Student: How can a nanobody grip a helical surface where greasy side chains sit right beside acidic ones? The target is a resolvase/invertase-type recombinase catalytic domain-containing protein from Streptomyces.

Target: MATPPRLAYGYLRVLPGMGIQDVLRVQRDLVVFAEENGLVLADVFVEAKWQQLKAWQEVVTHCHTKNVANVVMPSPQHLHQIPVLAGIMRDEVEREIGGTLWLVEPLGQNAPAGQEAGRDR

Starting nanobody: QVQLVETGGGLVQPGGSLRLSCTASGFAVSDPTMNWVRQAPGKGLEWLSGISWKGGITYYADSVKGRFTISRDNAKNTLYLQMNSLQPDDTAVYFCARLALRLLQLYLDYWGQGTQVTVSS

In silico complex, binder last:
């Protein structure tokens, strides 16, 4: 059997001030990013009412039931408003989905994740 | 069950240093993201630092970056906070806490009784 493709789900929240054209542009950015990183974007979930988190629950369920190990989000603001907490949130989200969280716009220079992997001693 | 016990607080002069310890029982200190938070008199909780389950990656609030260092000793099941260049506005009760994620929200599900740090001449 050939190695299965690296499947991913896209996830985005409709943030304050985003109109339909912004949502469509962000969805296109997710597709382009996935292609550039060797991911096959199987679906994109949009959280229209961010406080309800129904789309996020579906993403987590699909990651486990379909054995998809990748989720793509547009930017750290879809995780947390405070940049350093967005970094912690990414780590915990990866724990929840059992895989990798990809950000089209990466965490800023104050989030040295992956670069600091020897410091817990 | 799950227990966190902080030690190492005390009175220190401005510019001084302290090392806080937090001994965990009921779980391995390396399994979750572990954190230090503080509460100054009459103020709310302030998150200071976290050490991730993911390879021991560390995170810091801007207010303490460069002065405080989080670390852990997995063999002793103990979390540390090295605090240098202490100033009077660092006076607070310091807590270690275990982080949890639920519905894309971070919260502290267990913490200790706290240890008092007083910076005064």
């Amino acid at each position: 059997m050939a190695t299965p493709p690296r499947l991913a789900y896209g996830y985005l929240r409709v943030l304050p001030g985003m109109g339909i054209q912004d949502v469509l542009r962000v969805q296109r950015d997710l597709v382009v990013f996935a292609e550039e990183n060797g991911l096959v974007l199987a679906d994109v979930f949009v959280e229209a009412k961010w406080q309800q988190l129904k789309a996020w629950q579906e993403v987590v369920t699909h990651c486990h039931t379909k054995n998809v190990a990748n989720v793509v989000m547009p930017s750290p603001q879809h995780l947390h408003q405070i940049p350093v907490l967005a970094g912690i949130m990414r780590d915990e989200v990866e724990r929840e989905i059992g895989g990798t969280l990809w950000l089209v716009e990466p965490l800023g220079q104050n989030a040295p994740a992956g670069q600091e992997a020897g410091r817990d001693r | 069950q799950v227990q966190l016990v902080e030690t190492g607080g005390g009175l220190v002069q401005p510019g001084g240093s302290l090392r806080l310890s937090c001994t965990a029982s009921g779980f391995a200190v390396s399994d979750p993201t572990m954190n230090w938070v503080r509460q100054a008199p009459g103020k709310g909780l302030e998150w200071l630092s976290g050490i991730s389950w993911k390879g021991g990656i560390t995170y810091y609030a801007d207010s303490v970056k460069g002065r405080f260092t989080i670390s852990r000793d997995n063999a002793k099941n103990t979390l540390y906070l090295q605090m240098n260049s202490l100033q009077p506005d660092d006076t607070a009760v310091y807590f270690c806490a275990r982080l949890a994620l639920r519905l894309l929200q971070l919260y502290l599900d267990y913490w200790g009784q706290g240890t008092q740090v007083t910076v005064s001449s």

Tutor: It has to cover the nonpolar parts without leaving buried charges unpartnered. All structures and binding effects here are model predictions, and experiments might show otherwise. Numbering runs sequentially along each chain, not by an antibody scheme. Each trial alters the nanobody and is compared with the best design so far, called the reference.

Student: What does Ser52His do in CDR2?

Tutor: Computed binding goes down. The binder's Ser52 sits against the target's Asp91 and hydrogen-bonds to it. With histidine there is no reliable binding geometry, perhaps because the ring needs more room than the small hydroxyl.

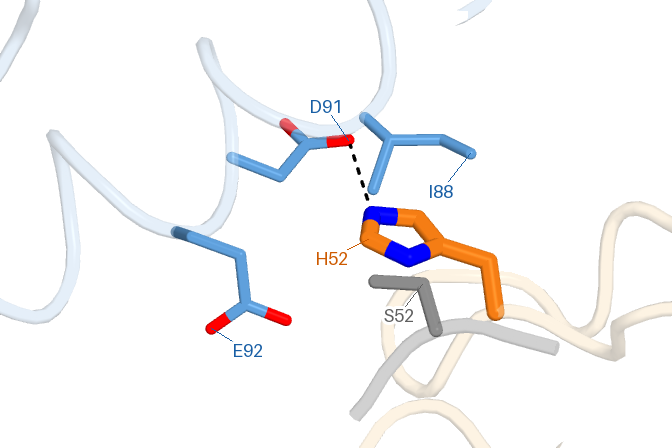
Ser52His, with the old side chain gray, the new one orange, and the target's Ile88, Asp91 and Glu92 blue. Only one of the repeated predictions is pictured each time, with dashes for its possible hydrogen bonds; the text follows the consensus of the predictions, so the two can differ.

Student: And Leu101His + Leu104Val in CDR3?

Tutor: That variant is a poorer predicted binder. The binder's Leu101 rests on the target's Met89, Glu92, Val93 and Glu96, and its Leu104 on the target's Tyr11, Leu53 and Trp56. The variant cannot be placed with confidence. Lost nonpolar packing is plausible, but either change could be responsible.

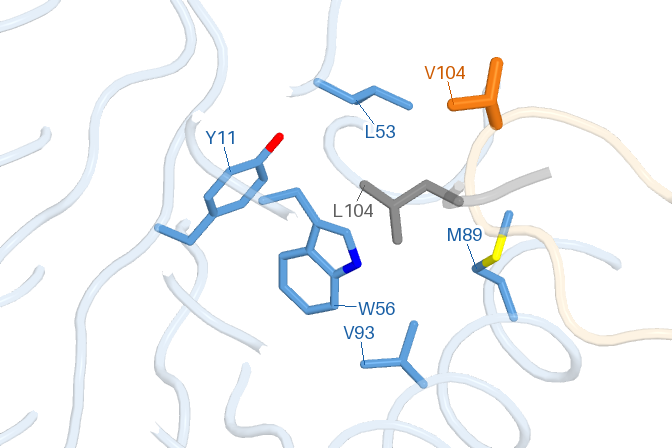
Leu104Val, overlaid on the reference pose, near the target's Tyr11, Leu53 and Trp56.

Student: What about Asp31Glu + Leu104Ile?

Tutor: The pair is predicted to be deleterious, and its placement is uncertain. In CDR1, Asp31 makes a backbone hydrogen bond to the target's Arg95, which glutamate could in principle keep. Isoleucine's different branching may fit position 104 poorly, though the two effects cannot be separated.

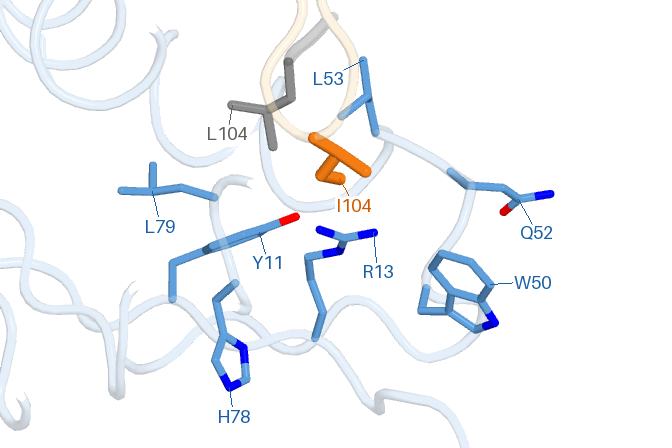
Leu104Ile with target residues including Tyr11, Leu53 and Leu79.

Student: How does Trp53Gln fare?

Tutor: It is expected to be a weaker binder. The CDR2 tryptophan lies against the target's Asp91 and Arg95 and hydrogen-bonds to the Asp91 backbone. Glutamine gives no dependable pose, which suggests that the broad ring matters.

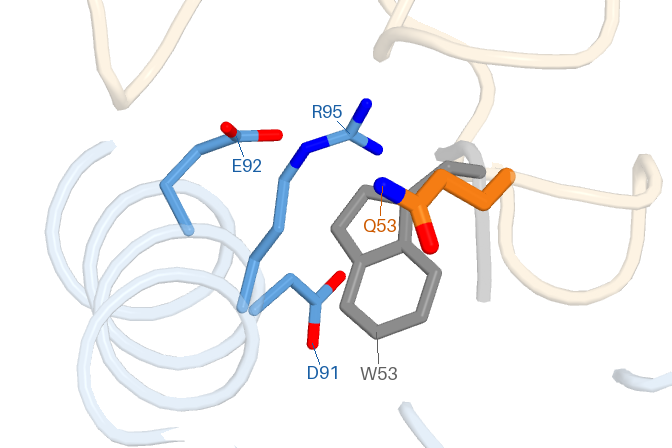
Trp53Gln, overlaid on the reference pose, beside the target's Asp91, Glu92 and Arg95.

Student: And Gln105Phe?

Tutor: Computed binding drops. Gln105 in CDR3 has no consistent target contact, and the variant has no trustworthy pose, so the contacts do not explain this result.

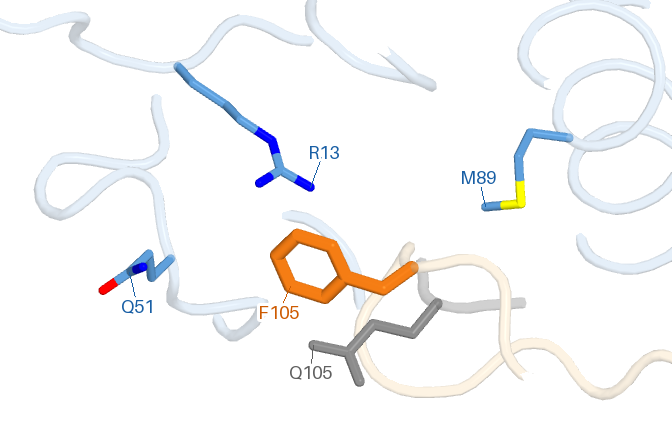
Gln105Phe with the target's Arg13, Gln51 and Met89.

Student: What happens with Leu103Asp?

Tutor: The change is predicted to be beneficial, and this variant becomes the reference. Leucine at this CDR3 position only leans on the target's Gln57. Aspartate hydrogen-bonds to that glutamine and also touches the target's Leu53. A polar partner probably suits the amide better.

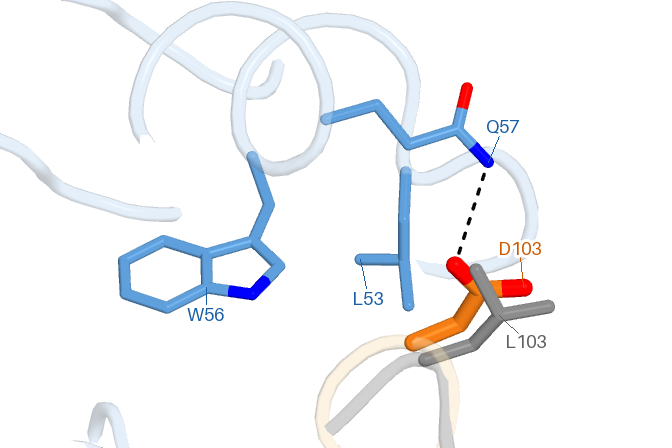
Leu103Asp beside the target's Leu53, Trp56 and Gln57.

Student: What does Leu106Ser do?

Tutor: Computed binding falls sharply. In the reference, Leu106 of CDR3 nestles against the target's Met89. Small, polar serine probably leaves that greasy patch uncovered, and no convincing complex emerges.

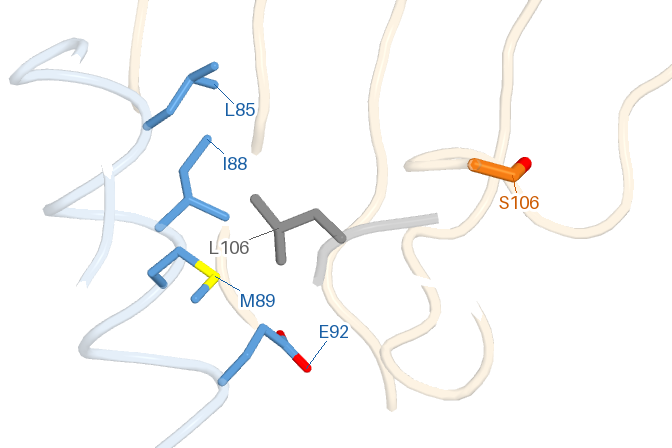
Leu106Ser, overlaid on the reference pose, near the target's Leu85, Ile88 and Met89.

Student: And Tyr59Val?

Tutor: It is a far poorer predicted binder. Tyr59 in CDR2 spans the target's Val84, Gly87, Ile88 and Asp91, hydrogen-bonding to Asp91 and the Gly87 backbone. Valine has neither the reach nor the hydroxyl, which may be why the pose becomes uncertain.

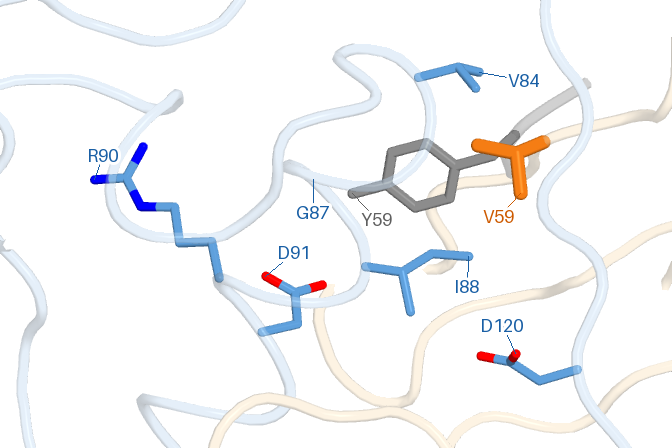
Tyr59Val with the target's Val84, Gly87, Ile88 and Asp91.

Student: How about Leu106Arg?

Tutor: It is predicted to be strongly deleterious, with no clear docking arrangement. Although the target has acidic residues nearby, a charged group seems a poor substitute for leucine against its Met89.

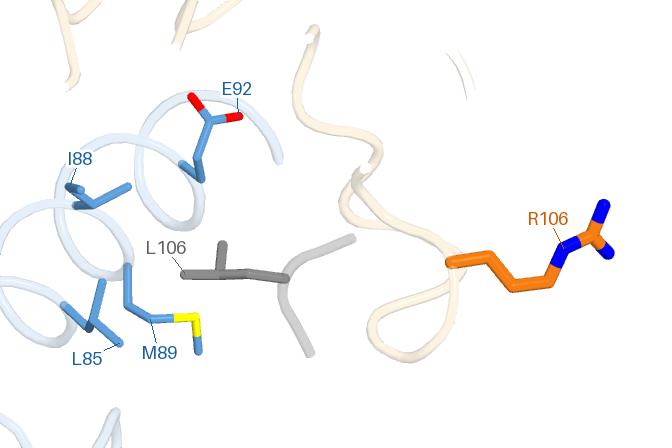
Leu106Arg, overlaid on the reference pose, near the target's Ile88, Met89 and Glu92.

Student: What comes of Ser52Leu?

Tutor: The variant is expected to be a much weaker binder. Leucine cannot make serine's hydrogen bond to the target's Asp91, and no reliable pose remains. Together with histidine, this suggests a position suited to a small polar residue.

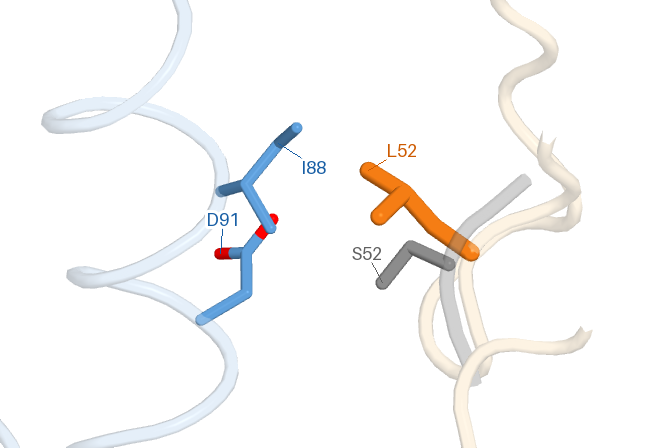
Ser52Leu beside the target's Ile88 and Asp91.

Student: And Thr58Lys + Asp103Asn?

Tutor: Together they are predicted to be neutral, so neither is kept. Position 58 in CDR2 grazes the target's Arg119 before and Ala113 after. Asn103 retains the contact with the target's Leu53 and the hydrogen bond to Gln57, hinting that this bond matters more than charge. The pose also shifts, and the binder's Tyr59 stops packing against the target's Asp91.

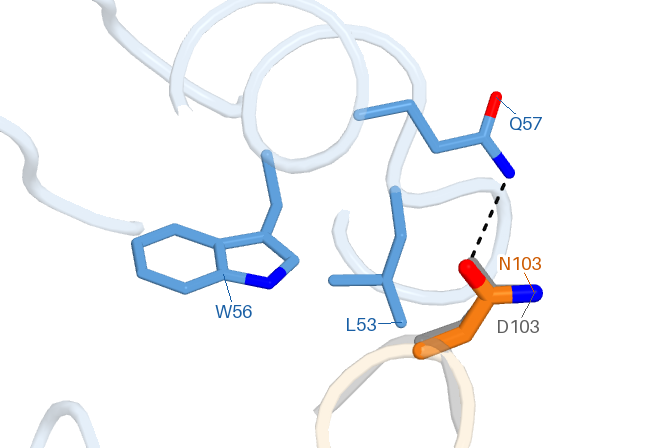
Asp103Asn with the target's Leu53, Trp56 and Gln57.

Student: What about Trp53His + Tyr59Asn?

Tutor: Computed binding goes down steeply. In the reference, these two rings cover target residues from Val84 to Arg95 and supply hydrogen bonds. The smaller replacements give no credible pose. Polarity alone apparently cannot replace that coverage, though each change's share is unknown.

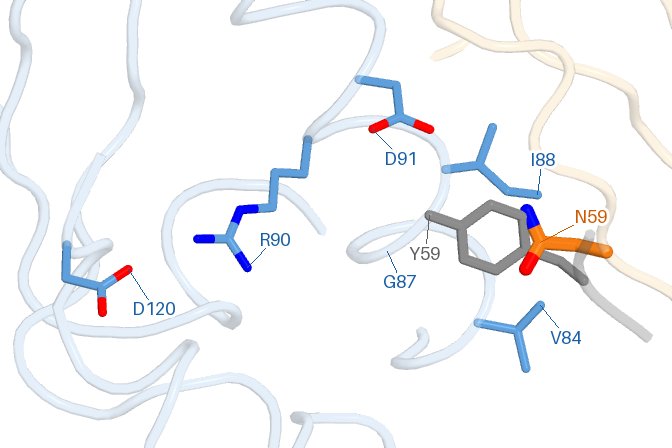
Tyr59Asn with the target's Val84, Gly87, Ile88 and Asp91.

Student: And Leu106Trp?

Tutor: It is a much poorer predicted binder, with an unresolved placement. Tryptophan is largely nonpolar but may be too bulky where leucine meets the target's Met89. Given serine and arginine too, both size and greasiness seem to count.

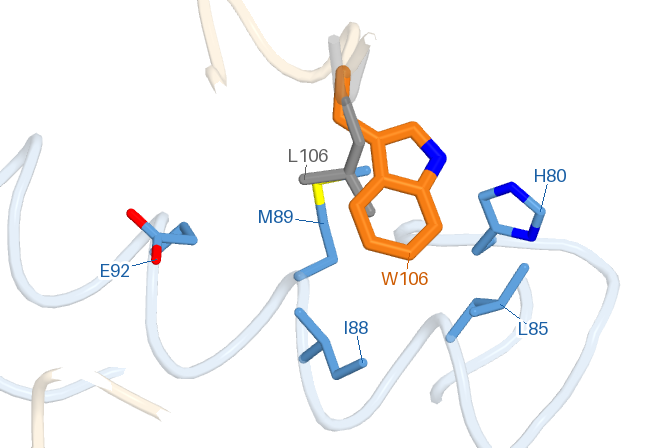
Leu106Trp near the target's Leu85, Ile88 and Met89.

Student: What does Pro32Tyr + Leu101Phe do?

Tutor: Computed binding goes up, and both changes enter the reference. Position 32 in CDR1 only brushes the target's Arg95 either way. Phe101 keeps leucine's contacts with the target's Met89, Glu92 and Val93 and reaches Glu96, which leucine misses in the Leu103Asp design. The binder's Leu106 also gains contact with the target's Leu85. The larger ring may help, but neither change is tested alone.

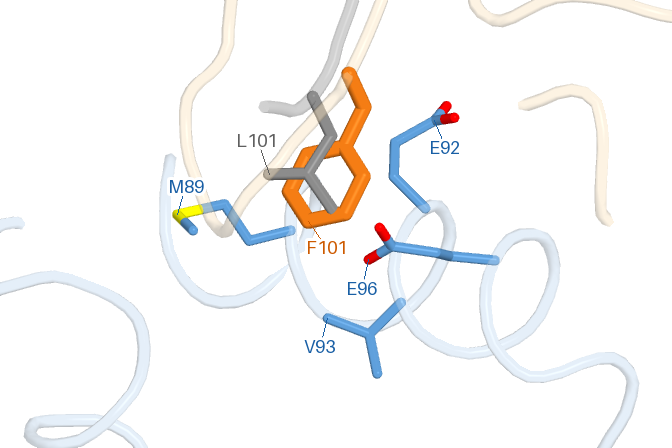
Leu101Phe against the target's Met89, Glu92, Val93 and Glu96.

Student: And Phe101Tyr?

Tutor: This is expected to be a much stronger binder, and it becomes the reference. The ring keeps the same neighbours, while tyrosine adds a hydrogen bond to the target's Glu96, a likely source of the gain. Elsewhere, the binder's Gln105 now meets the target's Leu53, its Trp53 loses the bond to the target's Asp91 backbone, and its Leu106 leaves the target's Leu85.

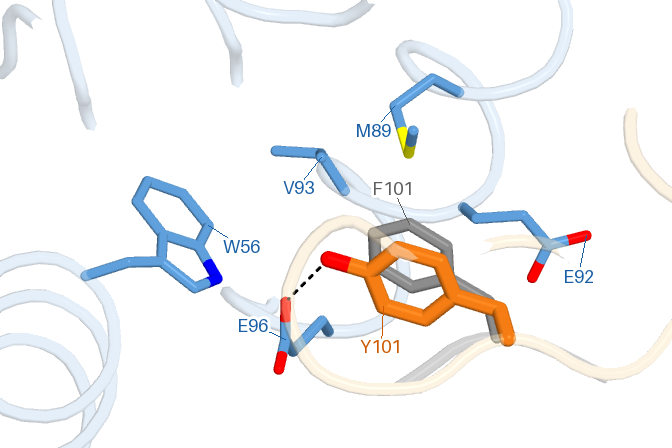
Phe101Tyr with the target's Met89, Glu92, Val93 and Glu96.

Student: Which design ranks highest overall?

Tutor: The one carrying Pro32Tyr + Leu101Tyr + Leu103Asp. It is a far better predicted binder than the start, with moderate confidence in the modelled interface.

Its sequence: QVQLVETGGGLVQPGGSLRLSCTASGFAVSDYTMNWVRQAPGKGLEWLSGISWKGGITYYADSVKGRFTISRDNAKNTLYLQMNSLQPDDTAVYFCARLAYRDLQLYLDYWGQGTQVTVSS

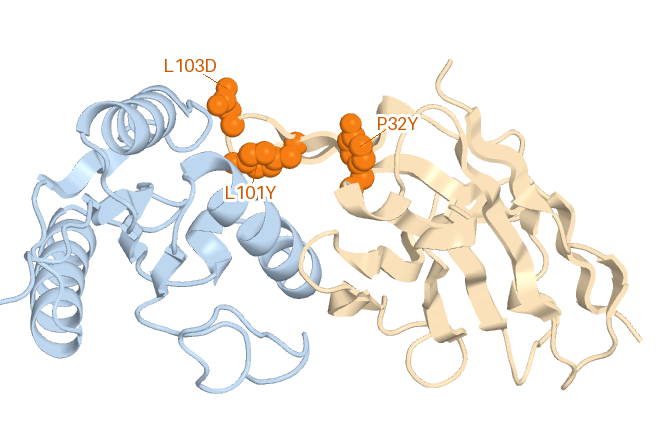
The whole final complex, with the target pale blue, the binder pale orange, and side chains that differ from the start as orange spheres.

Student: So what does this target want from a binder?

Tutor: The predictions favor rings that both pack and hydrogen-bond: the binder's Tyr101 at the target's Glu96, its Tyr59 at the target's Gly87 and Asp91, and its Trp53 around the target's Asp91, Glu92 and Arg95. They also favor a small hydroxyl at binder position 52, a hydrogen-bonding partner for the target's Gln57 at 103, and leucine at 106 and probably 104. The binder's Thr33, Trp47 and Lys54 add a hydrogen bond, nonpolar packing and a salt bridge respectively, though no trial varies them.

The predictions argue against enlarging binder position 52, shrinking the rings at 53 and 59, placing phenylalanine at 105, or making 106 small and polar, charged or bulky.